# Nanobody substitutions at the interface with ribosomal protein uS8

Target, small ribosomal subunit protein uS8 from Blochmanniella pennsylvanica: MSMQDSIADMLTTIRNGQISKKEKVCTPSSAMKVAIVHVLVEEGFIQKYNIKDSIKPTLEVFLKYYQKRKPVIDIIKRISRPGLRIYKKRKELPQVMSGMGIIIISTSKGVITDNRARQLNVGGEIICYVS

Starting nanobody: EVQLVESGGGLVQPGRSLTLSCAASGFAVKDYRMGWYRQAPGKQRELVAAIVVVVTAYADSVKGRFTISRDNAKNSIYLQMNSLRPEDTALYYCAAVDDTASDEFQYWGQGTQVTVSS

Co-folded model of the target and the binder:
């Protein structure tokens, strides 16, 4: 449906894939999804990703496990949703316990982590929480 | 069965404080998007505050005065309302939205009345 949250759908697909111990999961590709998954790779939550199919691009997300059994991602949750968008200025960015998780933020400087957003002195839309 | 029970409303003077409580059963408050909404007579229900994981959001009209919080051990959320104004007079509802990526599943309490008047 046009008002559905396709980002939340991707996050649920990743969550379910990790619980089921899948090697990879697939979702329809979009610029925002790719940007989010890129951050997840850089932060060590996802192994890698590929974009397939030139007609209708598919985003393949290769899931990451400790000792090939325990999922690296413990919690992955959508924060801002179409029914309630959540934006924060740089000084209002949530404090996440150091080393426990990240907040992914869509900013004027790109899709970045909460730590990166503080370094760049920007706020934005709070996309998701990952730990 | 999901249930939300609000308490703590009442009649208070302008400038005073009040704490609303919402006890949840049938689910864990940490797993849901939780919020407070209010509806004044003749007006539409509006969001007051929401909490999702570690992120809070507030209506502009209450920023700096109201604080939402969550107690996972008591399976409850709270709304601390400071510097109350007559415009805050409304029926206040606790609400929950399932975190399954759909905004279509919303649960509401019966509401608790807050009246700010001299």
């Amino acid at each position: 449906m046009s008002m559905q949250d396709s980002i939340a759908d991707m996050l649920t697909t990743i969550r379910n894939g990790q619980i089921s111990k899948k090697e990879k999961v697939c979702t329809p590709s979009s610029a925002m999804k790719v940007a989010i998954v890129h951050v997840l790779v850089e932060e060590g939550f996802i192994q890698k990703y590929n974009i397939k199919d030139s007609i209708k691009p598919t985003l393949e997300v290769f899931l990451k496990y400790y000792q090939k059994r325990k999922p690296v991602i413990d919690i992955i949750k959508r924060i801002s949703r179409p029914g309630l968008r959540i934006y924060k200025k740089r000084k209002e960015l949530p404090q996440v316990m150091s080393g426990m998780g990240i907040i992914i933020i869509s900013t004027s400087k790109g899709v970045i982590t909460d730590n990166r957003a503080r370094q760049l002195n920007v706020g934005g839309e709070i996309i998701c929480y990952v730990s | 069965e999901v249930q939300l029970v609000e308490s703590g409303g009442g009649l208070v003077q302008p400038g005073r404080s009040l704490t609303l409580s919402c006890a949840a059963s049938g689910f864990a408050v940490k797993d849901y998007r939780m919020g407070w909404y209010r509806q004044a007579p003749g007006k539409q229900r509006e969001l007051v505050a929401a909490i999702v994981v570690v992120v809070t959001a507030y209506a502009d009209s209450v920023k700096g005065r109201f604080t939402i919080s969550r107690d996972n051990a008591k399976n409850s959320i709270y709304l601390q309302m400071n510097s109350l104004r007559p415009e805050d007079t409304a029926l206040y509802y606790c609400a929950a939205v399932d975190d399954t990526a759909s905004d279509e599943f919303q649960y509401w309490g019966q509401g608790t009345q807050v009246t700010v008047s001299s």

The site centred on the target stretch from Lys77 to Lys88, together with Pro94 and Tyr129. The binder's CDR2 lay against largely hydrophobic side chains, while CDR1 and CDR3 met target Lys77 and Arg81. Residues are numbered sequentially along each chain, not by an antibody scheme.

All structures were computed, and each effect came from comparing modelled interfaces rather than from measurement. Every variant was made from and compared with the baseline, the best design up to that point.

## The CDR3 tip and the CDR2 patch

A101G removed the methyl group of a CDR3 alanine that had no steady target contact. Predicted binding was about the same, and the baseline stood. The glycine backbone hydrogen-bonded to target Thr12, apparently with little net benefit.

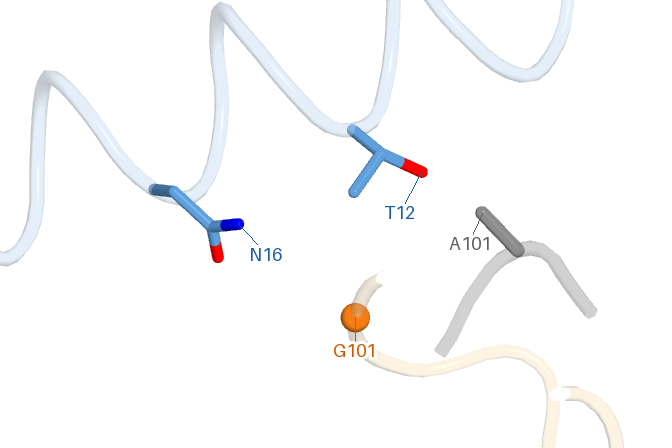
A101G near target Thr12 and Asn16, with the old binder laid onto the new pose, the old side chain in gray, the new residue in orange and target residues in blue. Here and below, any dashes link polar atoms that lie close in one sampled model; the text follows the consensus of the predictions, so the two can differ.

V54M lengthened a CDR2 side chain that rested against target Tyr129. Predicted binding was stronger, and this variant became the baseline. Met54 kept that contact and reached target Pro94 and Ile103, while binder Val55 gained target Ile86. The longer, flexible chain probably filled the hydrophobic patch better.

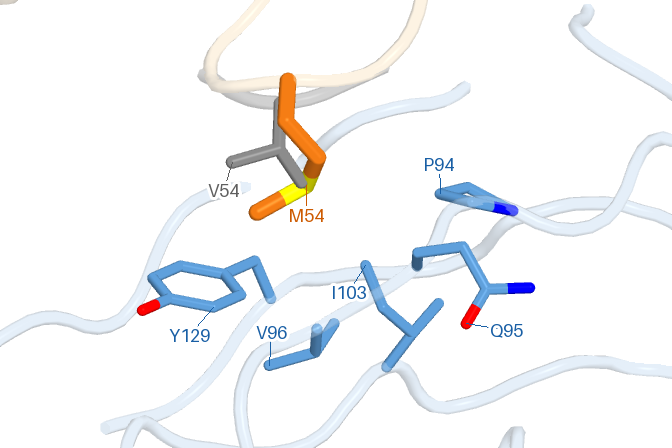
V54M among target Pro94, Val96, Ile103 and Tyr129.

T100S trimmed a CDR3 threonine with no lasting target contact. This left predicted binding essentially unchanged and was not adopted. Serine found no partner either.

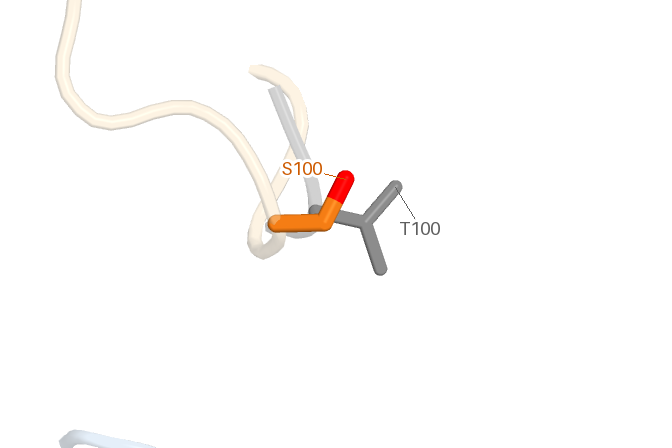
T100S, with no target residue close enough to be drawn.

## Around target Ile79 and Arg81

V52L enlarged a valine lying against target Ile79, and the accompanying D103L removed an aspartate's salt bridge to target Arg81. Predicted binding was far weaker. The variant could not be placed reliably, so crowding and the lost charge pair remained only possible explanations.

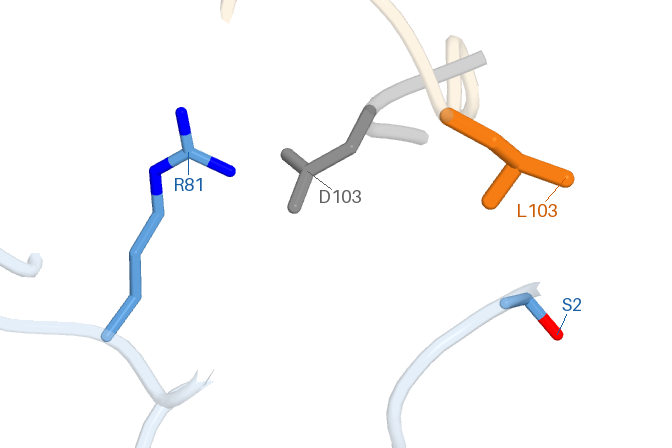
D103L laid onto the earlier design's pose, near target Ser2 and Arg81.

R33S was combined with V53A. Binder Arg33 had hydrogen-bonded to the target backbone at Arg78 and Ile79 and leaned on Arg81 despite their like charges; binder Val53 had touched target Lys77, Ile79 and Tyr129. The pair gave much weaker predicted binding and no dependable pose. Both shorter side chains plausibly gave up contacts, but their effects could not be separated.

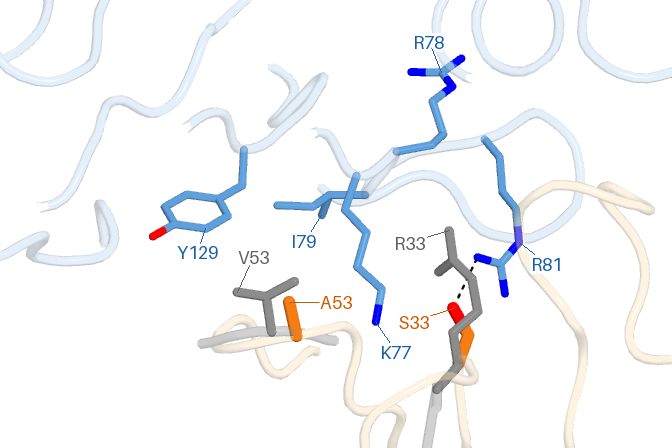
R33S and V53A with target Lys77, Arg78, Ile79, Arg81 and Tyr129.

Y32W in CDR1 and V97G in CDR3 replaced residues without steady target contacts. Predicted binding became far stronger, and both entered the baseline. Neither new residue engaged the target, but the binder gained a backbone hydrogen bond between its Asp31 and target Lys77, and its Phe105 met target Leu84. Binder Val55 lost target Ile86. An indirect effect on loop shape seemed likely.

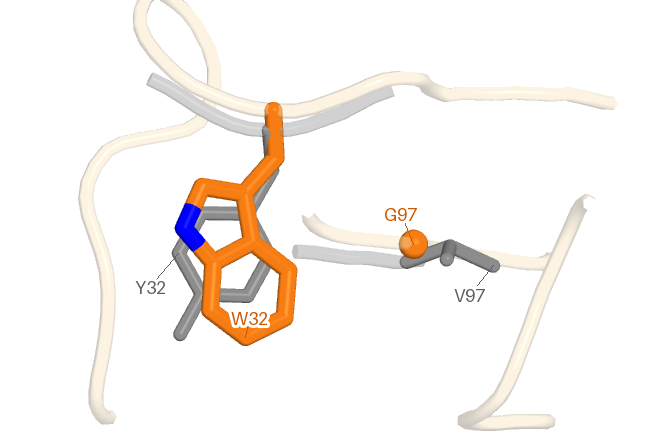
Y32W and V97G, with no target residue within drawing range.

V55S put a small polar residue where valine had packed against target Ile79 and Pro94. The result was far weaker predicted binding. Serine only grazed these residues and target Ile86 and Ile126, and binder Asp99 lost a salt bridge to target Arg81. New contacts from binder Val52 and Glu104 apparently could not replace the hydrophobic packing.

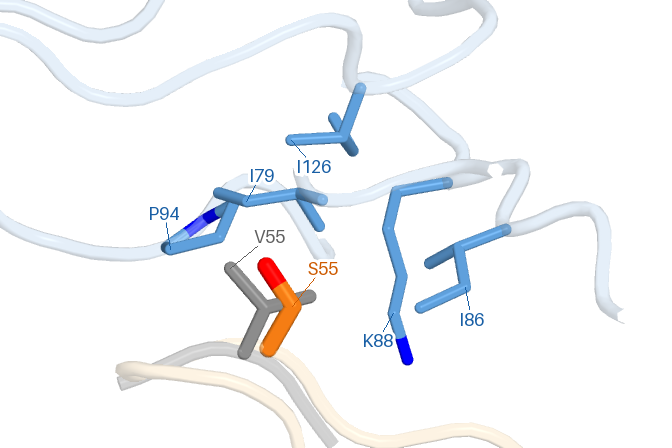
V55S among target Ile79, Ile86, Pro94 and Ile126.

R33E reversed the charge of the arginine that bonded to the target backbone at Arg78 and Ile79, while T56W enlarged a threonine with a backbone hydrogen bond to target Lys88. Predicted binding weakened sharply, and no reliable pose emerged. Glutamate might have suited nearby target Arg81, but it cannot donate arginine's hydrogen bonds; tryptophan's bulk could also have been responsible.

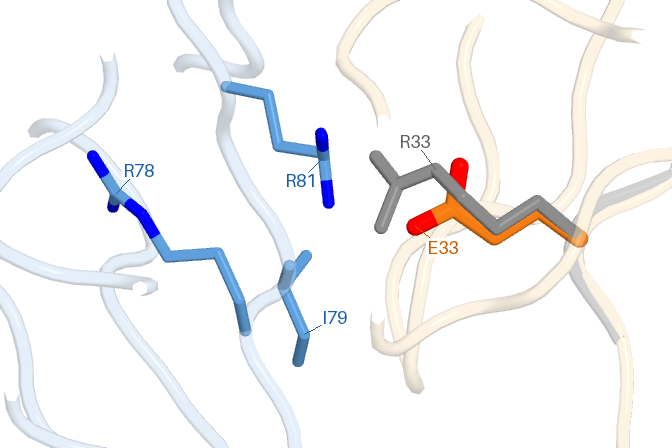
R33E laid onto the earlier design's pose, beside target Arg78, Ile79 and Arg81.

## The CDR3 flank and the patch at target Tyr129

W32Y restored tyrosine at a position with no steady contact, and S102P replaced a serine that brushed target Met3 and Arg81. Predicted binding hardly changed, so the baseline kept Trp32 and Ser102. The tyrosine lightly touched target Lys77, and the proline target Ser2 and Arg81. This suggested that Gly97 mattered more than Trp32 in the earlier gain, although proline could have masked a loss.

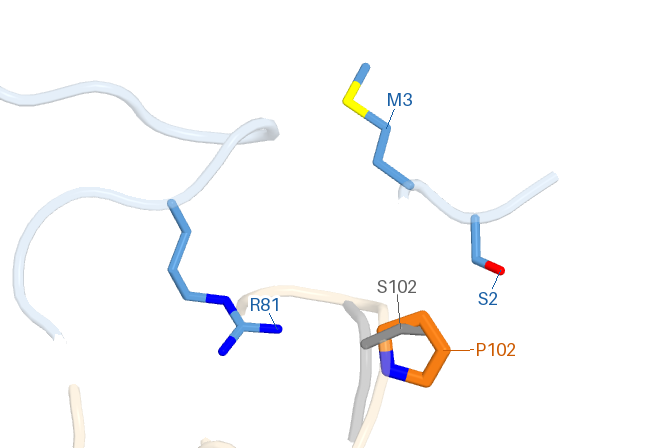
S102P near target Ser2, Met3 and Arg81.

E104M neutralized a glutamate that lay against target Arg81 and Leu84 and formed a salt bridge with the arginine. Predicted binding was weaker. Methionine retained the packing without the charge pair, a likely source of the cost. Binder Met54 also lost target Ile103, and binder Phe105 lost target Leu84.

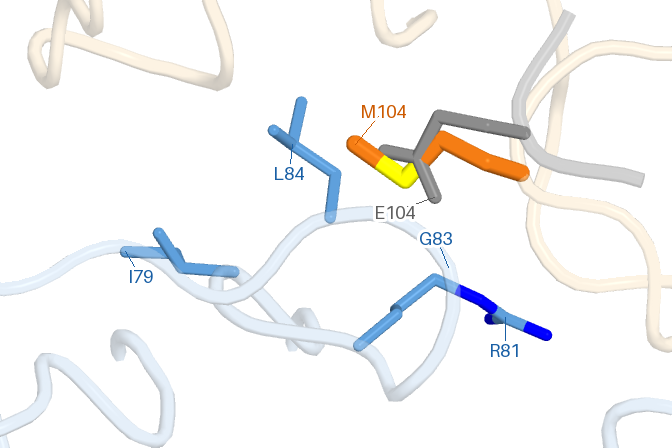
E104M beside target Arg81, Gly83 and Leu84.

M54V returned valine to the position where methionine spanned target Pro94, Ile103 and Tyr129. The reversion weakened predicted binding. Only the Tyr129 contact survived, supporting the inference that methionine's reach was useful.

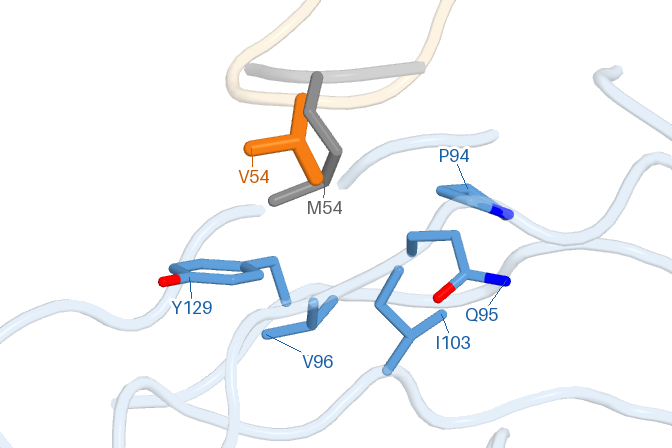
M54V with target Pro94, Ile103 and Tyr129.

M54Y placed an aromatic ring where methionine met the same patch. Here too predicted binding was weaker. Tyrosine contacted only target Tyr129, although binder Val52 gained target Lys77. Size alone seemed insufficient, perhaps because a rigid ring could not follow the surface.

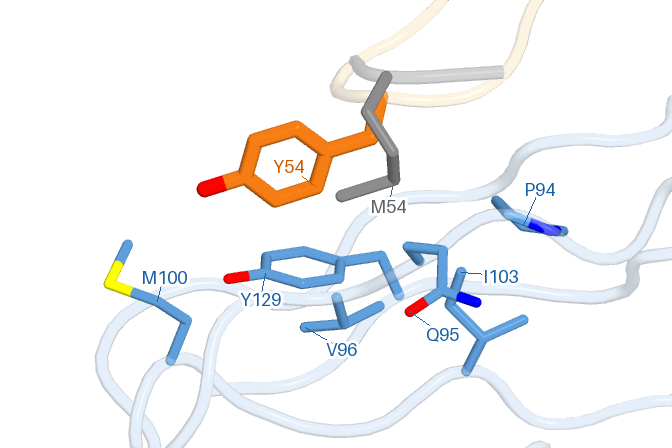
M54Y near target Pro94, Met100, Ile103 and Tyr129.

T56I and E104D altered the threonine bonded to target Lys88 and the glutamate lying on target Arg81 and Leu84. Together they made predicted binding weaker. Isoleucine preserved the backbone hydrogen bond. Aspartate kept the salt bridge, packed against target Arg81 and Gly83, and bonded to the Leu84 backbone instead of packing there. These contacts did not clearly explain the decline.

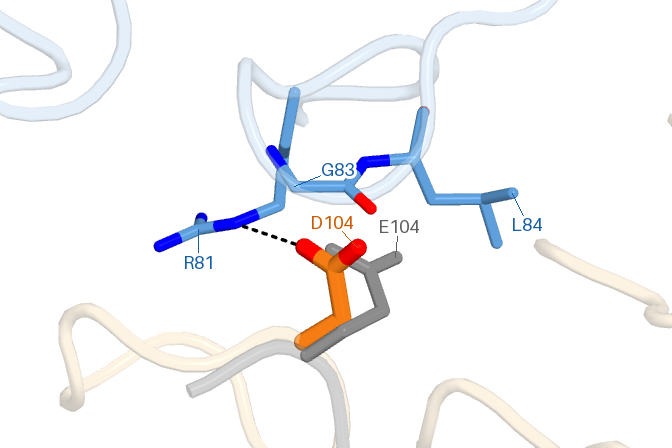
E104D with target Arg81, Gly83 and Leu84.

## Target Leu84 to Ile86 and the surrounding loops

A57K extended an alanine that touched target Ile86, and T100S again changed the threonine with no steady contact. Predicted binding was stronger, and both substitutions joined the baseline. Lys57 packed against target Leu84 and Ile86 and hydrogen-bonded to the Arg85 backbone. Binder Ser100 made a backbone hydrogen bond to target Arg81, and binder Val52 gained target Ile86. Lysine was the likelier contributor, since T100S alone had been neutral, though on an earlier baseline.

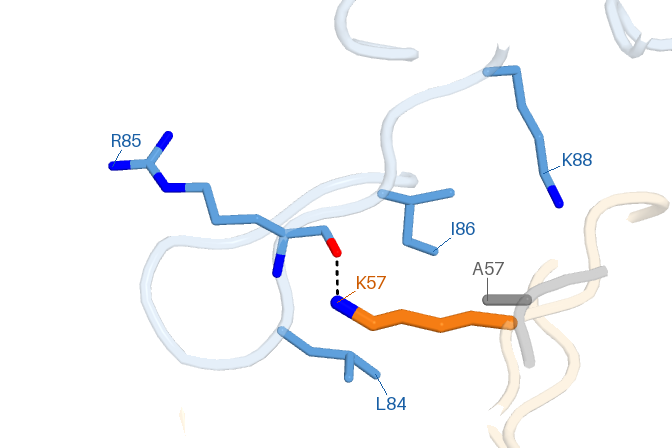
A57K beside target Leu84, Arg85, Ile86 and Lys88.

D98Y and D103Y exchanged CDR3 aspartates for tyrosines. Asp98 had only grazed target Arg81, whereas Asp103 had packed against target Met3 and Pro82 and bonded to the backbones of Met3 and Gly83. Far weaker predicted binding followed, with no trustworthy pose. Disruption at the more engaged position 103 was plausible but not isolated.

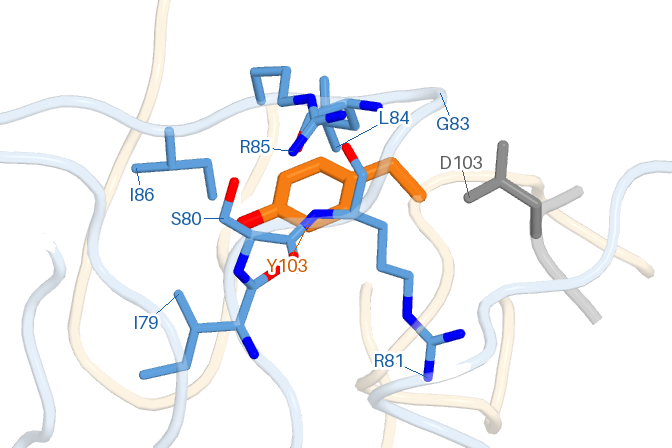
D103Y laid onto the earlier design's pose, near target Arg81, Gly83 and Leu84.

K57A shortened the lysine contacting target Leu84, Arg85 and Ile86, while G97A added a methyl group to a glycine without steady contacts. This variant had weaker predicted binding. Ala57 retained only Ile86, and Ala97 gained no partner. Binder Asp31 lost its salt bridge to target Lys77, and binder Val52 and Val53 lost some packing. Both the shorter reach and an altered CDR3 shape may have contributed.

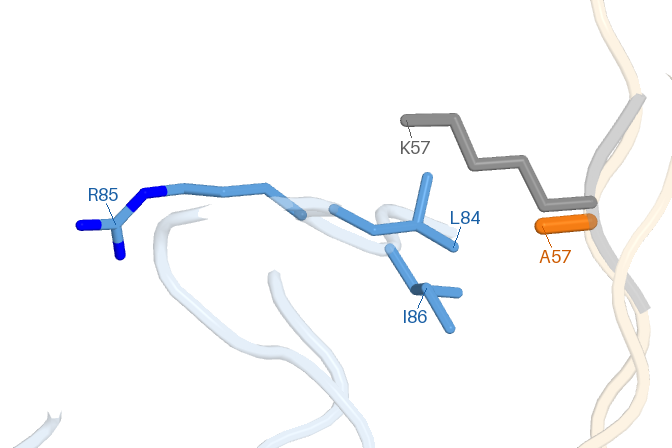
K57A with target Leu84, Arg85 and Ile86.

M54P was paired with A101G. The methionine had covered target Pro94, Ile103 and Tyr129; the alanine by now touched target Asp9 and shared a backbone hydrogen bond with Asp5. Predicted binding was much weaker. Proline lost Tyr129, glycine bonded to target Arg81 instead, and contacts shifted elsewhere, including the loss of binder Leu47 from target Leu84. Either substitution could have reshaped its loop by changing backbone flexibility.

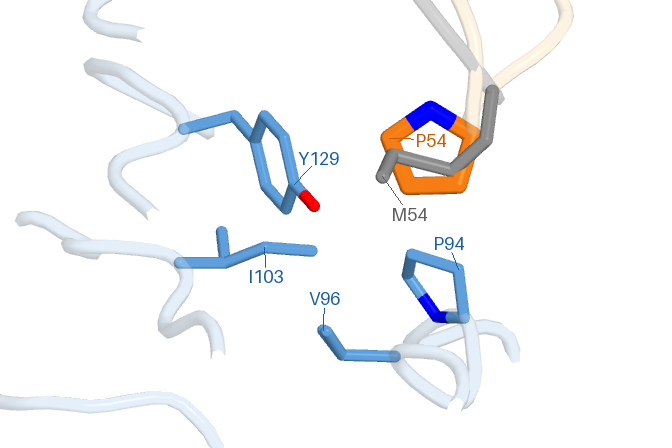
M54P among target Pro94, Val96, Ile103 and Tyr129.

M54F replaced the same methionine, and D98K reversed a charge at the edge of target Arg81. Predicted binding came out weaker. Phenylalanine kept methionine's partners and added target Val96, while lysine still only brushed Arg81. Binder Asp99, however, lost its salt bridges to target Arg15 and Arg81. The added positive charge may have disturbed them, so the decline could not be assigned to phenylalanine.

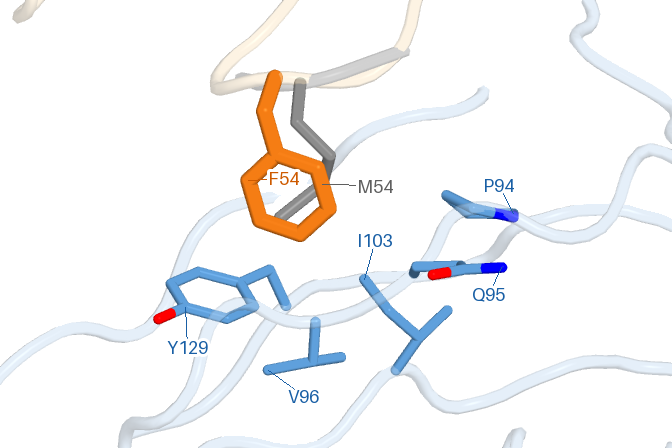
M54F beside target Pro94, Val96, Ile103 and Tyr129.

## The interface as a whole

The best design carried Y32W, V54M, A57K, V97G and T100S. Its interface was modelled with confidence, and its predicted binding was far stronger than that of the starting nanobody.

Final sequence: EVQLVESGGGLVQPGRSLTLSCAASGFAVKDWRMGWYRQAPGKQRELVAAIVVMVTKYADSVKGRFTISRDNAKNSIYLQMNSLRPEDTALYYCAAGDDSASDEFQYWGQGTQVTVSS

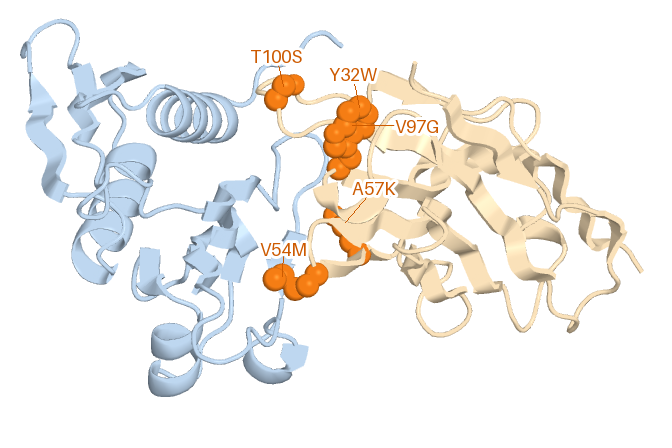
The final complex, with the target in pale blue, the binder in pale orange and side chains that differ from the start as orange spheres.

The predictions favored a hydrophobic CDR2, with binder Val52, Val53 and Val55 around target Ile79 and a long, flexible Met54 spanning target Pro94, Ile103 and Tyr129. Beside these, binder Lys57 offered both packing and a hydrogen bond to the target backbone. In CDR3, they favored glycine at 97, Asp99 paired with target Arg15 and Arg81, and Asp103 against target Met3 and Pro82. Glutamate was preferred at binder position 104, although it was not among the final design's steady contacts.

The predictions argued most directly against serine at binder position 55, valine or tyrosine at 54, and uncharged methionine at 104. With less certainty, because the substitutions came in pairs, they also favored keeping binder Arg33 and Asp103 and avoiding proline at 54, tryptophan at 56, and a bulky or positive residue at 98.